The target was a helix-turn-helix protein from Polyangium, or possibly one domain of it, and the binder was a nanobody. The binding site spanned several helices and neighboring loops.

Target sequence: MSEHEKEPPSTPAVLTDEQAARVRERLERFARGTSVRIAARSLGYARRYMHAVIAGEIRPSVHFAAQVARVTRVDLAALLGLPGAAP

Starting nanobody: QVQLQESGGGLVQAGGSLRLSCAASGTTVSTNIMGWYRQAPGKEREFVAAILGPNVTLYADSVKGRFTISRDNAKNTVYLQMNSLKPEDTAVYYCAVERPGPSTGRDYAYWGQGTQVTVSS

The two are predicted to dock like this:
């Protein structure tokens, strides 16, 4: 192990399990209608990262969730199931 | 270059209140996802609150109803109002902005230096 080669720390988990599942489901629908490659390009994320999120290997970040909402044209609060969001 | 400077920490008795401030430069609080995180001795840094848009906020379950995140876009500053403080809220509090990495497709946080909050019983 080398302290000189530390990666920048990732942001600690922000989304709950339920919120992350909502983001994954929305992403999966979009990728099914197109492809993982096209979805990754649209969101501005690497294809490996997309696969990892879809597979449940990593939890989506809040920035990622915001991009899914933007690209798939849904209100972010509604995507996350926040109180007061229109159904 | 992004610089975040936290202030407003201190020593407070349980049940008390504090307001933390995070002055940002090199980034715009209104167009970025800003958050507060904390780290207690011997524990991993954990999420506290984030402001995702004009009316979209998230809170950790442990602080819901007690803490409020807000921002003043004209001052390019994010706040954390902390009420009903408990000893378990004792930690260094960090302001952060989440940004995508330019070439990796991973998100990164830029962190402030932190401000100590100590809640005595």
């Amino acid at each position: 192990m080398s302290e000189h080669e530390k990666e920048p720390p990732s942001t600690p988990a922000v989304l709950t399990d339920e919120q992350a599942a909502r983001v994954r489901e929305r992403l999966e629908r979009f990728a099914r209608g197109t492809s993982v490659r096209i979805a990754a390009r649209s969101l501005g994320y690497a294809r490996r990262y997309m696969h990892a999120v879809i597979a449940g290997e990593i939890r989506p970040s809040v920035h990622f969730a915001a991009q899914v909402a933007r690209v798939t044209r849904v209100d972010l609060a509604a995507l996350l199931g926040l109180p007061g969001a229109a159904p | 270059q992004v610089q975040l400077q936290e202030s407003g920490g201190g020593l407070v008795q349980a049940g008390g209140s504090l307001r933390l401030s995070c002055a940002a430069s090199g980034t715009t609080v209104s167009t970025n996802i800003m958050g507060w995180y904390r780290q207690a001795p011997g524990k991993e840094r954990e999420f506290v609150a984030a402001i995702l848009g004009p009316n979209v906020t998230l809170y950790a379950d442990s602080v819901k109803g007690r803490f409020t995140i807000s921002r003043d876009n004209a001052k390019n500053t994010v706040y954390l109002q902390m009420n009903s403080l408990k000893p378990e809220d004792t930690a260094v509090y960090y302001c952060a902005v989440e940004r995508p990495g330019p070439s990796t497709g991973r998100d990164y946080a830029y962190w402030g230096q932190g401000t100590q909050v100590t809640v005595s019983s």

All structures and outcomes here were computed from models of the interface rather than measured. Numbering is sequential along each chain and follows no antibody scheme.

In the starting model, nanobody framework residues Y37, R45, F47 and W111 lay against a target loop bearing T11, P12 and V14. I33 in CDR1, with L52 and L58 in CDR2, covered a mostly nonpolar patch made of target V62, H63, L76 and L82. In CDR3, E98 hydrogen-bonded to the backbone of target H63, P100 rested on that histidine, and D107 hydrogen-bonded to target Y45 and S61. Each round mutated the best design so far, called the template, and was compared with it.

Round 1 introduced A109H in CDR3, and predicted affinity was higher. The alanine had only grazed target T11, whereas the histidine packed against it, probably because its ring reached farther. Nanobody E98 also gained a hydrogen bond to the backbone of target V62. A109H became part of the template.

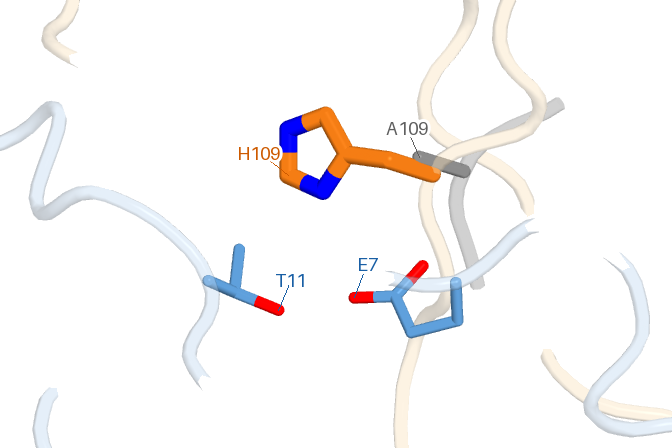
A109H near target E7 and T11, with the old side chain in gray, the new one in orange and target residues in blue. In every panel, a dashed line is a polar contact in that particular model; the description keeps to bonds found in a majority of the models.

In round 2, I33F/T104G/H109G came out behind in the prediction. F33 kept target V62 but exchanged H63 for V14, and G109 gave up most of the contact with target T11. G104 preserved the threonine's backbone hydrogen bond to target A46, a bond that needs no side chain. The nanobody also shifted, and its Y37 left target P12. Either the bulkier residue at 33 or the missing histidine could have contributed.

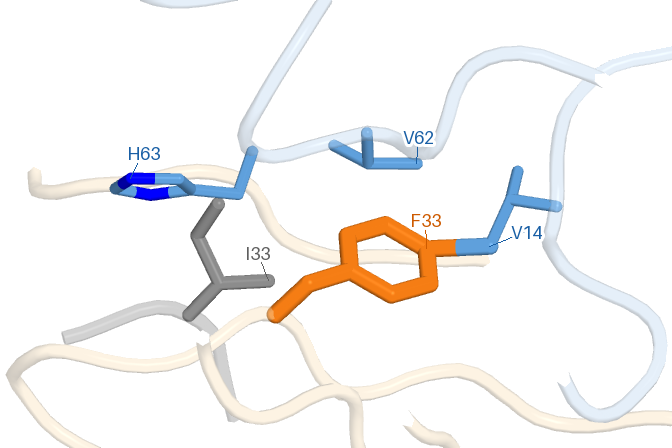
I33F with target V14, V62 and H63.

D107I, in round 3, was computed to be unfavorable. Isoleucine still lay against target Y45, S61 and H63, but could not make the aspartate's hydrogen bonds to Y45 and S61. Both of those residues carry hydroxyl groups, natural partners for a carboxylate, and nonpolar contact with the same neighbors apparently did not replace the bonds.

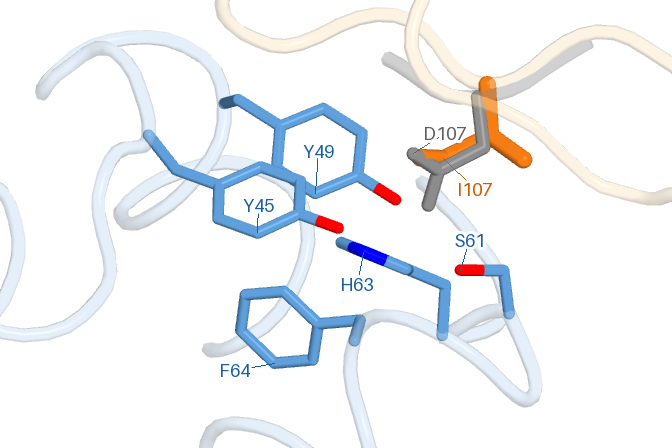
D107I among target Y45, Y49, S61, H63 and F64.

Round 4 combined I33Y/R106I/D107S and lowered predicted affinity. In a shifted pose, Y33 added target A66 to its contacts, but I106 lost the arginine's packing against target Y49. The short S107 retained only the hydrogen bond to target Y45. The CDR3 losses may have outweighed any gain at 33, though the mutations could not be judged separately.

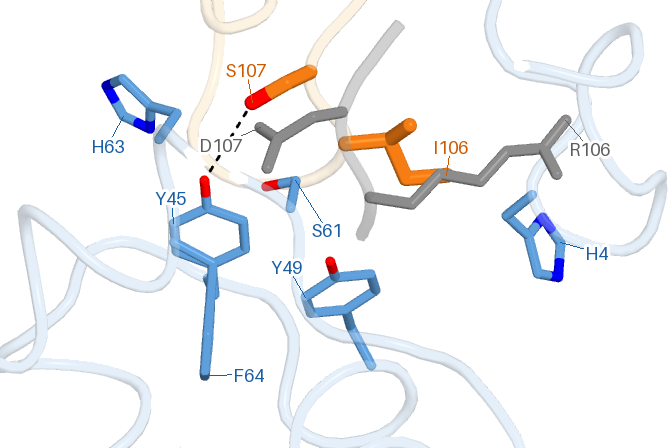
D107S and R106I with target H4, Y45, Y49, S61, H63 and F64.

With G105A/R106Y/D107V in round 5, predicted affinity stayed about the same. A105 reached target R48, while Y106 only brushed target Y49. V107 lost the aspartate's hydrogen bonds and packed against target Y45, Y49 and S61. Meanwhile, nanobody E98 picked up a hydrogen bond to target S61, and nanobody P100 and T104 settled against target Y45. These new contacts may have offset the losses. The template was kept.

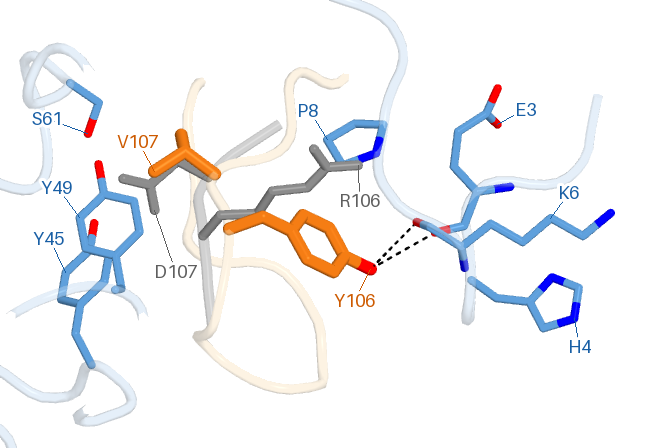
D107V and R106Y with target E3, H4, K6, P8, Y45, Y49 and S61.

Round 6, E98H/G105S/Y108V, came out far behind in the prediction. In the template, E98 had hydrogen-bonded to the backbone of target V62 and H63, Y108 had rested on target E7, and G105 had made little contact. The variant could not be placed reliably on the target, so its contacts were unknown. Loss of the glutamate's bonds was a plausible cause, but E98H was not tested alone.

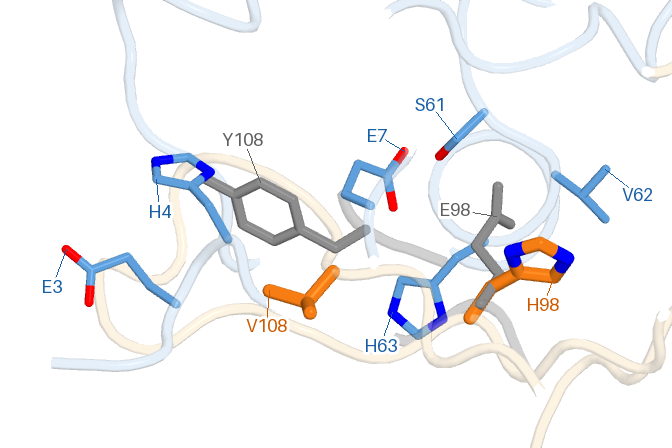
E98H and Y108V laid onto the template's pose, with target E3, H4, E7, S61, V62 and H63.

Predicted affinity was lower with D107F in round 7. The ring lay against target Y45 and H63 but made no hydrogen bonds and lost contact with target S61. Nanobody E98 also lost its bond to the backbone of target V62. A larger nonpolar surface seemed a poor trade for these polar interactions.

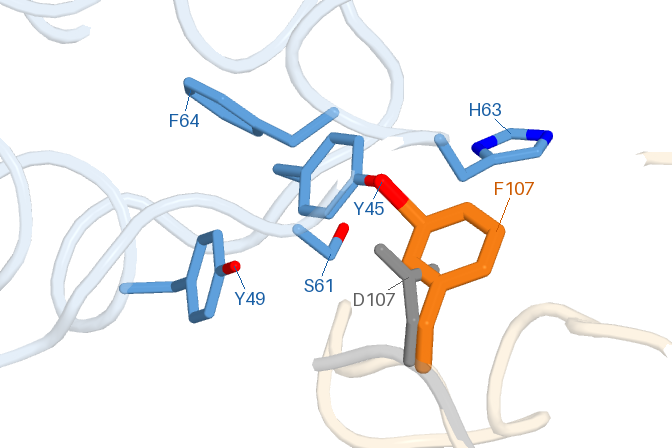
D107F among target Y45, Y49, S61, H63 and F64.

In round 8, I33V/V56L/R106E was computed to be strongly unfavorable. Beforehand, I33 had contacted target V62 and H63, V56 had skimmed target A77 and L82, and R106 had leaned on target Y49. No dependable pose emerged for the variant. The charge reversal at 106 was the most drastic chemical change, but crowding at 56 was also possible, and contacts could not settle the question.

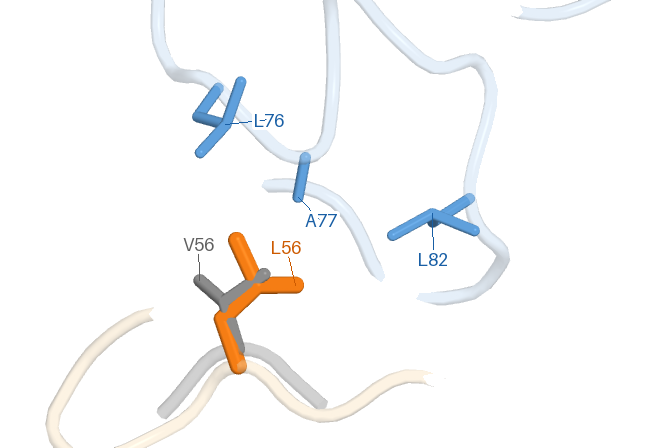
V56L with target L76, A77 and L82.

Round 9 made the single mutation L52D, and predicted affinity was much lower. The leucine had packed against target V62 and L76, while the variant had no trustworthy placement. A carboxylate in this hydrophobic patch would have to shed water without gaining a polar partner, which likely explained the penalty.

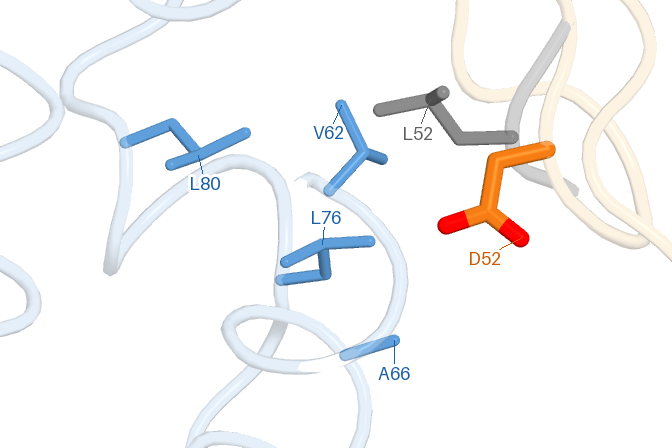
L52D laid onto the template's pose, with target V62, A66, L76 and L80.

G105D, in round 10, left predicted affinity essentially unchanged. Where glycine had scarcely met target A46 and Y49, aspartate formed a salt bridge with target R48. Nanobody P100 and T104 gained contact with target Y45, and T104 gained a hydrogen bond to the backbone of target A46, but D107 lost its packing against target H63. Salt bridges near solvent often add little because water already stabilizes both charges, and that may have applied here. The mutation was not kept.

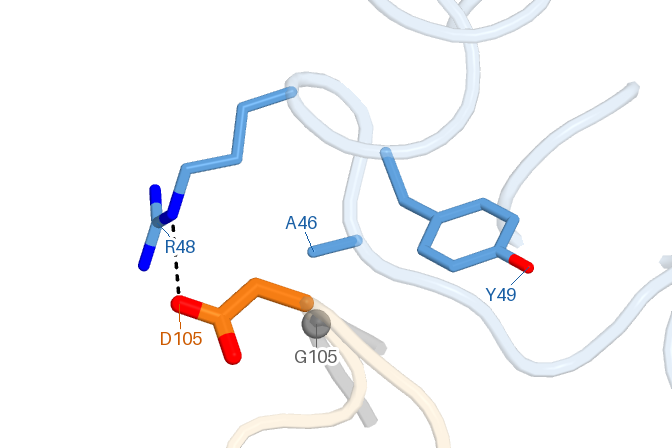
G105D with target A46, R48 and Y49.

Round 11 tested G105A alone, which came out level with the template in the prediction. The new methyl group reached target R48, a contact glycine had lacked. Together with G105D, this suggested that touching R48 was tolerated but worth little. The template retained glycine.

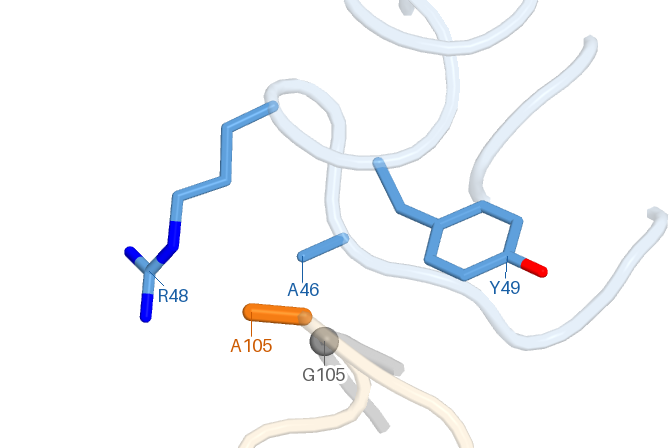
G105A with target A46, R48 and Y49.

In round 12, D107H came out behind in the prediction. Histidine kept the aspartate's packing and its hydrogen bonds to target Y45 and S61, and also bonded to target H63. Nanobody E98 gained a bond to target S61 but lost its bond to the backbone of V62. These contacts did not readily explain the result, so the aspartate's charge or compact shape may have mattered beyond hydrogen bonding.

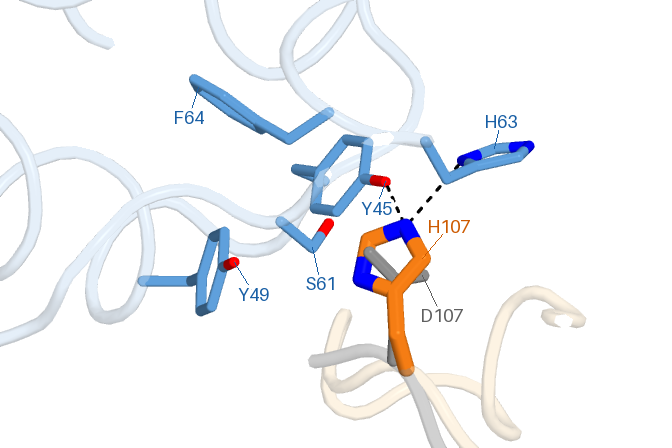
D107H among target Y45, Y49, S61, H63 and F64.

Round 13, I33F/T104G/H109A, was computed to be unfavorable. F33 held on to target V62 but lost H63, G104 kept the backbone bond to target A46, and A109 hardly reached target T11. The pose shifted, as in every variant with an aromatic residue at 33, hinting that a ring fitted awkwardly. However, this round also undid the favorable A109H, so F33 could not be singled out.

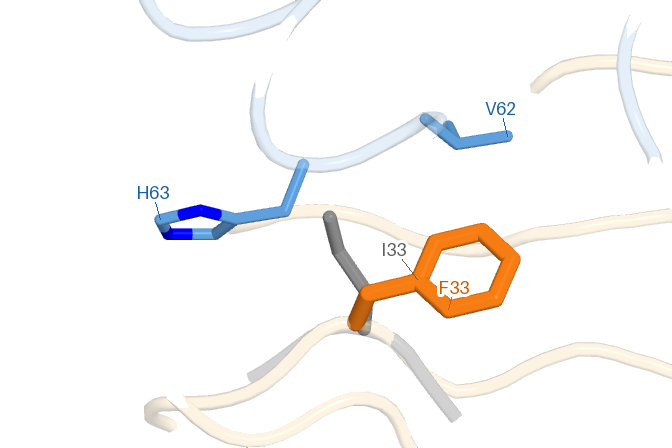
I33F with target V62 and H63.

L52V, in round 14, came out ahead in the prediction. Valine kept the leucine's contacts with target V62 and L76, and nanobody L58 now reached V62 as well, although E98 lost its bond to that residue's backbone. Unlike aspartate, valine preserved the nonpolar character of the patch, and its smaller size may have let CDR2 sit closer. L52V joined A109H in the template.

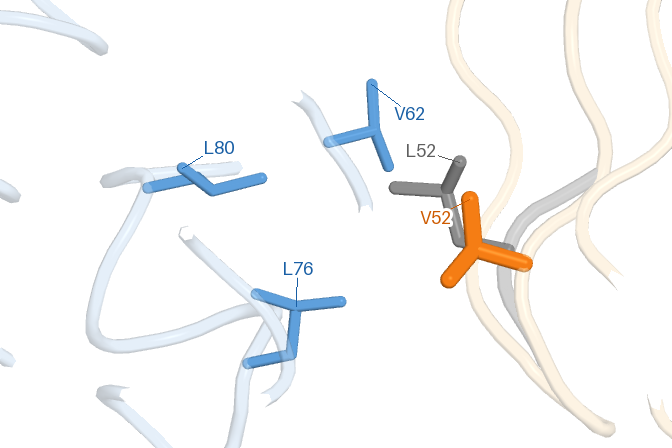
L52V with target V62, L76 and L80.

Round 15 tried I33V, with no appreciable change in predicted affinity. Valine covered target V62 and H63 as isoleucine had, while nanobody E98 packed against V62 and regained the bond to its backbone. Isoleucine's extra carbon appeared dispensable, but the template stayed as it was.

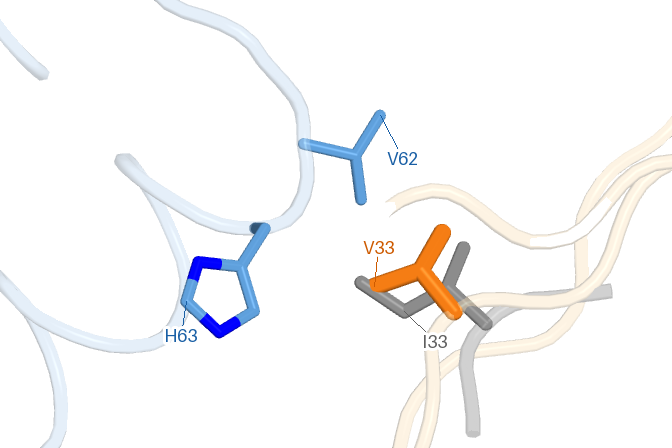
I33V with target V62 and H63.

For I33V/P100L/R106Y in round 16, predicted affinity was higher. V33 kept the isoleucine's partners. L100 extended beyond the proline's contact with target H63 to G44 and Y45, and Y106 covered target A46 as well as Y49. The pose shifted, with new hydrogen bonds from nanobody E98 to the backbone of target V62, between the backbones of nanobody G105 and target A46, and from nanobody D107 to target Y49. Since I33V alone had been neutral, the gain probably came from CDR3 fitting more fully over the target loop, though the roles of L100 and Y106 could not be separated. All three mutations entered the template.

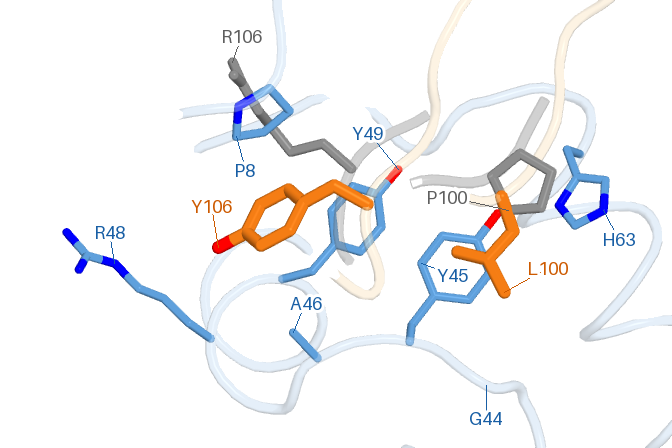
P100L and R106Y with target P8, G44, Y45, A46, R48, Y49 and H63.

Round 17 introduced T104I/G105P/Y106F, which lowered predicted affinity. I104 lost the threonine's faint contact with target A46. P105 kept the backbone bond to A46 and packed against it and target Y45, and F106 retained the tyrosine's partners. Nanobody D107 gained a hydrogen bond to target H63, while L100 slipped off target G44. This mix of gains and losses gave no clear explanation, although proline may have strained the loop.

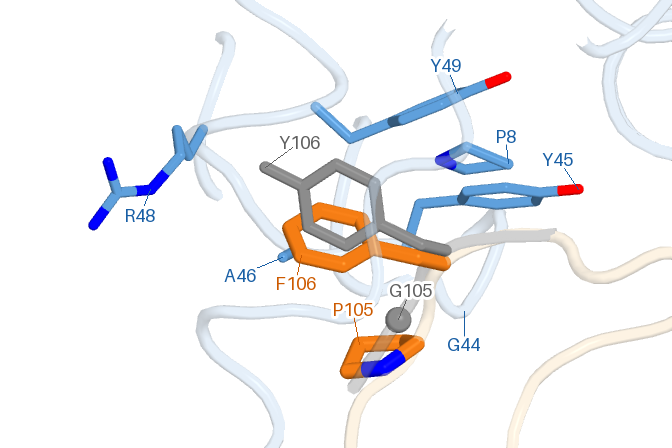
Y106F and G105P with target P8, G44, Y45, A46, R48 and Y49.

The best design was therefore the template from round 16, carrying I33V/L52V/P100L/R106Y/A109H. It came out far ahead of the starting nanobody in the prediction, and its interface was modelled with moderate confidence.

Final nanobody: QVQLQESGGGLVQAGGSLRLSCAASGTTVSTNVMGWYRQAPGKEREFVAAIVGPNVTLYADSVKGRFTISRDNAKNTVYLQMNSLKPEDTAVYYCAVERLGPSTGYDYHYWGQGTQVTVSS

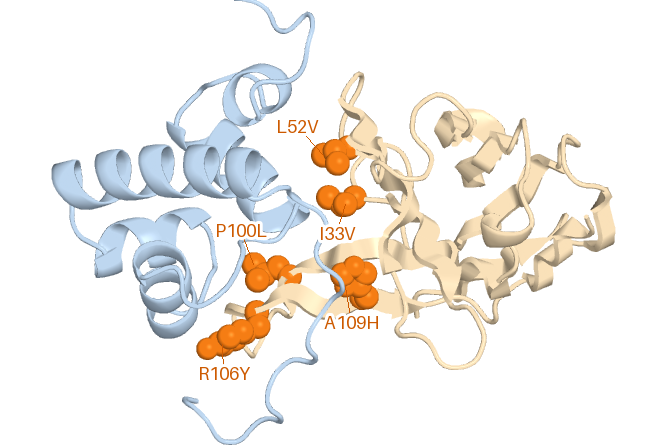
The final complex, with the target in pale blue, the nanobody in pale orange and side chains that differ from the start as orange spheres.

Against this target, the predictions favored aliphatic side chains on the patch around target V62, L76 and L82, supplied by nanobody V33, V52, V56 and L58. Valine was preferred to leucine at 52, where aspartate was strongly disfavored. Valine and isoleucine served similarly at 33, while aromatic residues there appeared only in combinations that fell behind. Beside this patch, nanobody Y37, F47 and H109 covered the target loop from T11 to V14, with histidine favored over alanine at 109.

On the polar part of the site, the predictions favored keeping the nanobody's E98 against the backbone of target V62 and H63, and its D107 among target Y45, Y49 and S61. The evidence was firmer for D107, where isoleucine, phenylalanine and histidine each lowered predicted affinity. Around these acidic residues, the favored CDR3 spread L100 and Y106 over target G44, Y45, A46 and Y49, with G105 bonding through its backbone, whereas reaching for target R48 brought no computed benefit. The clearest things to avoid, by these predictions, were a negative charge in the hydrophobic patch and replacement of D107 without compensating contacts.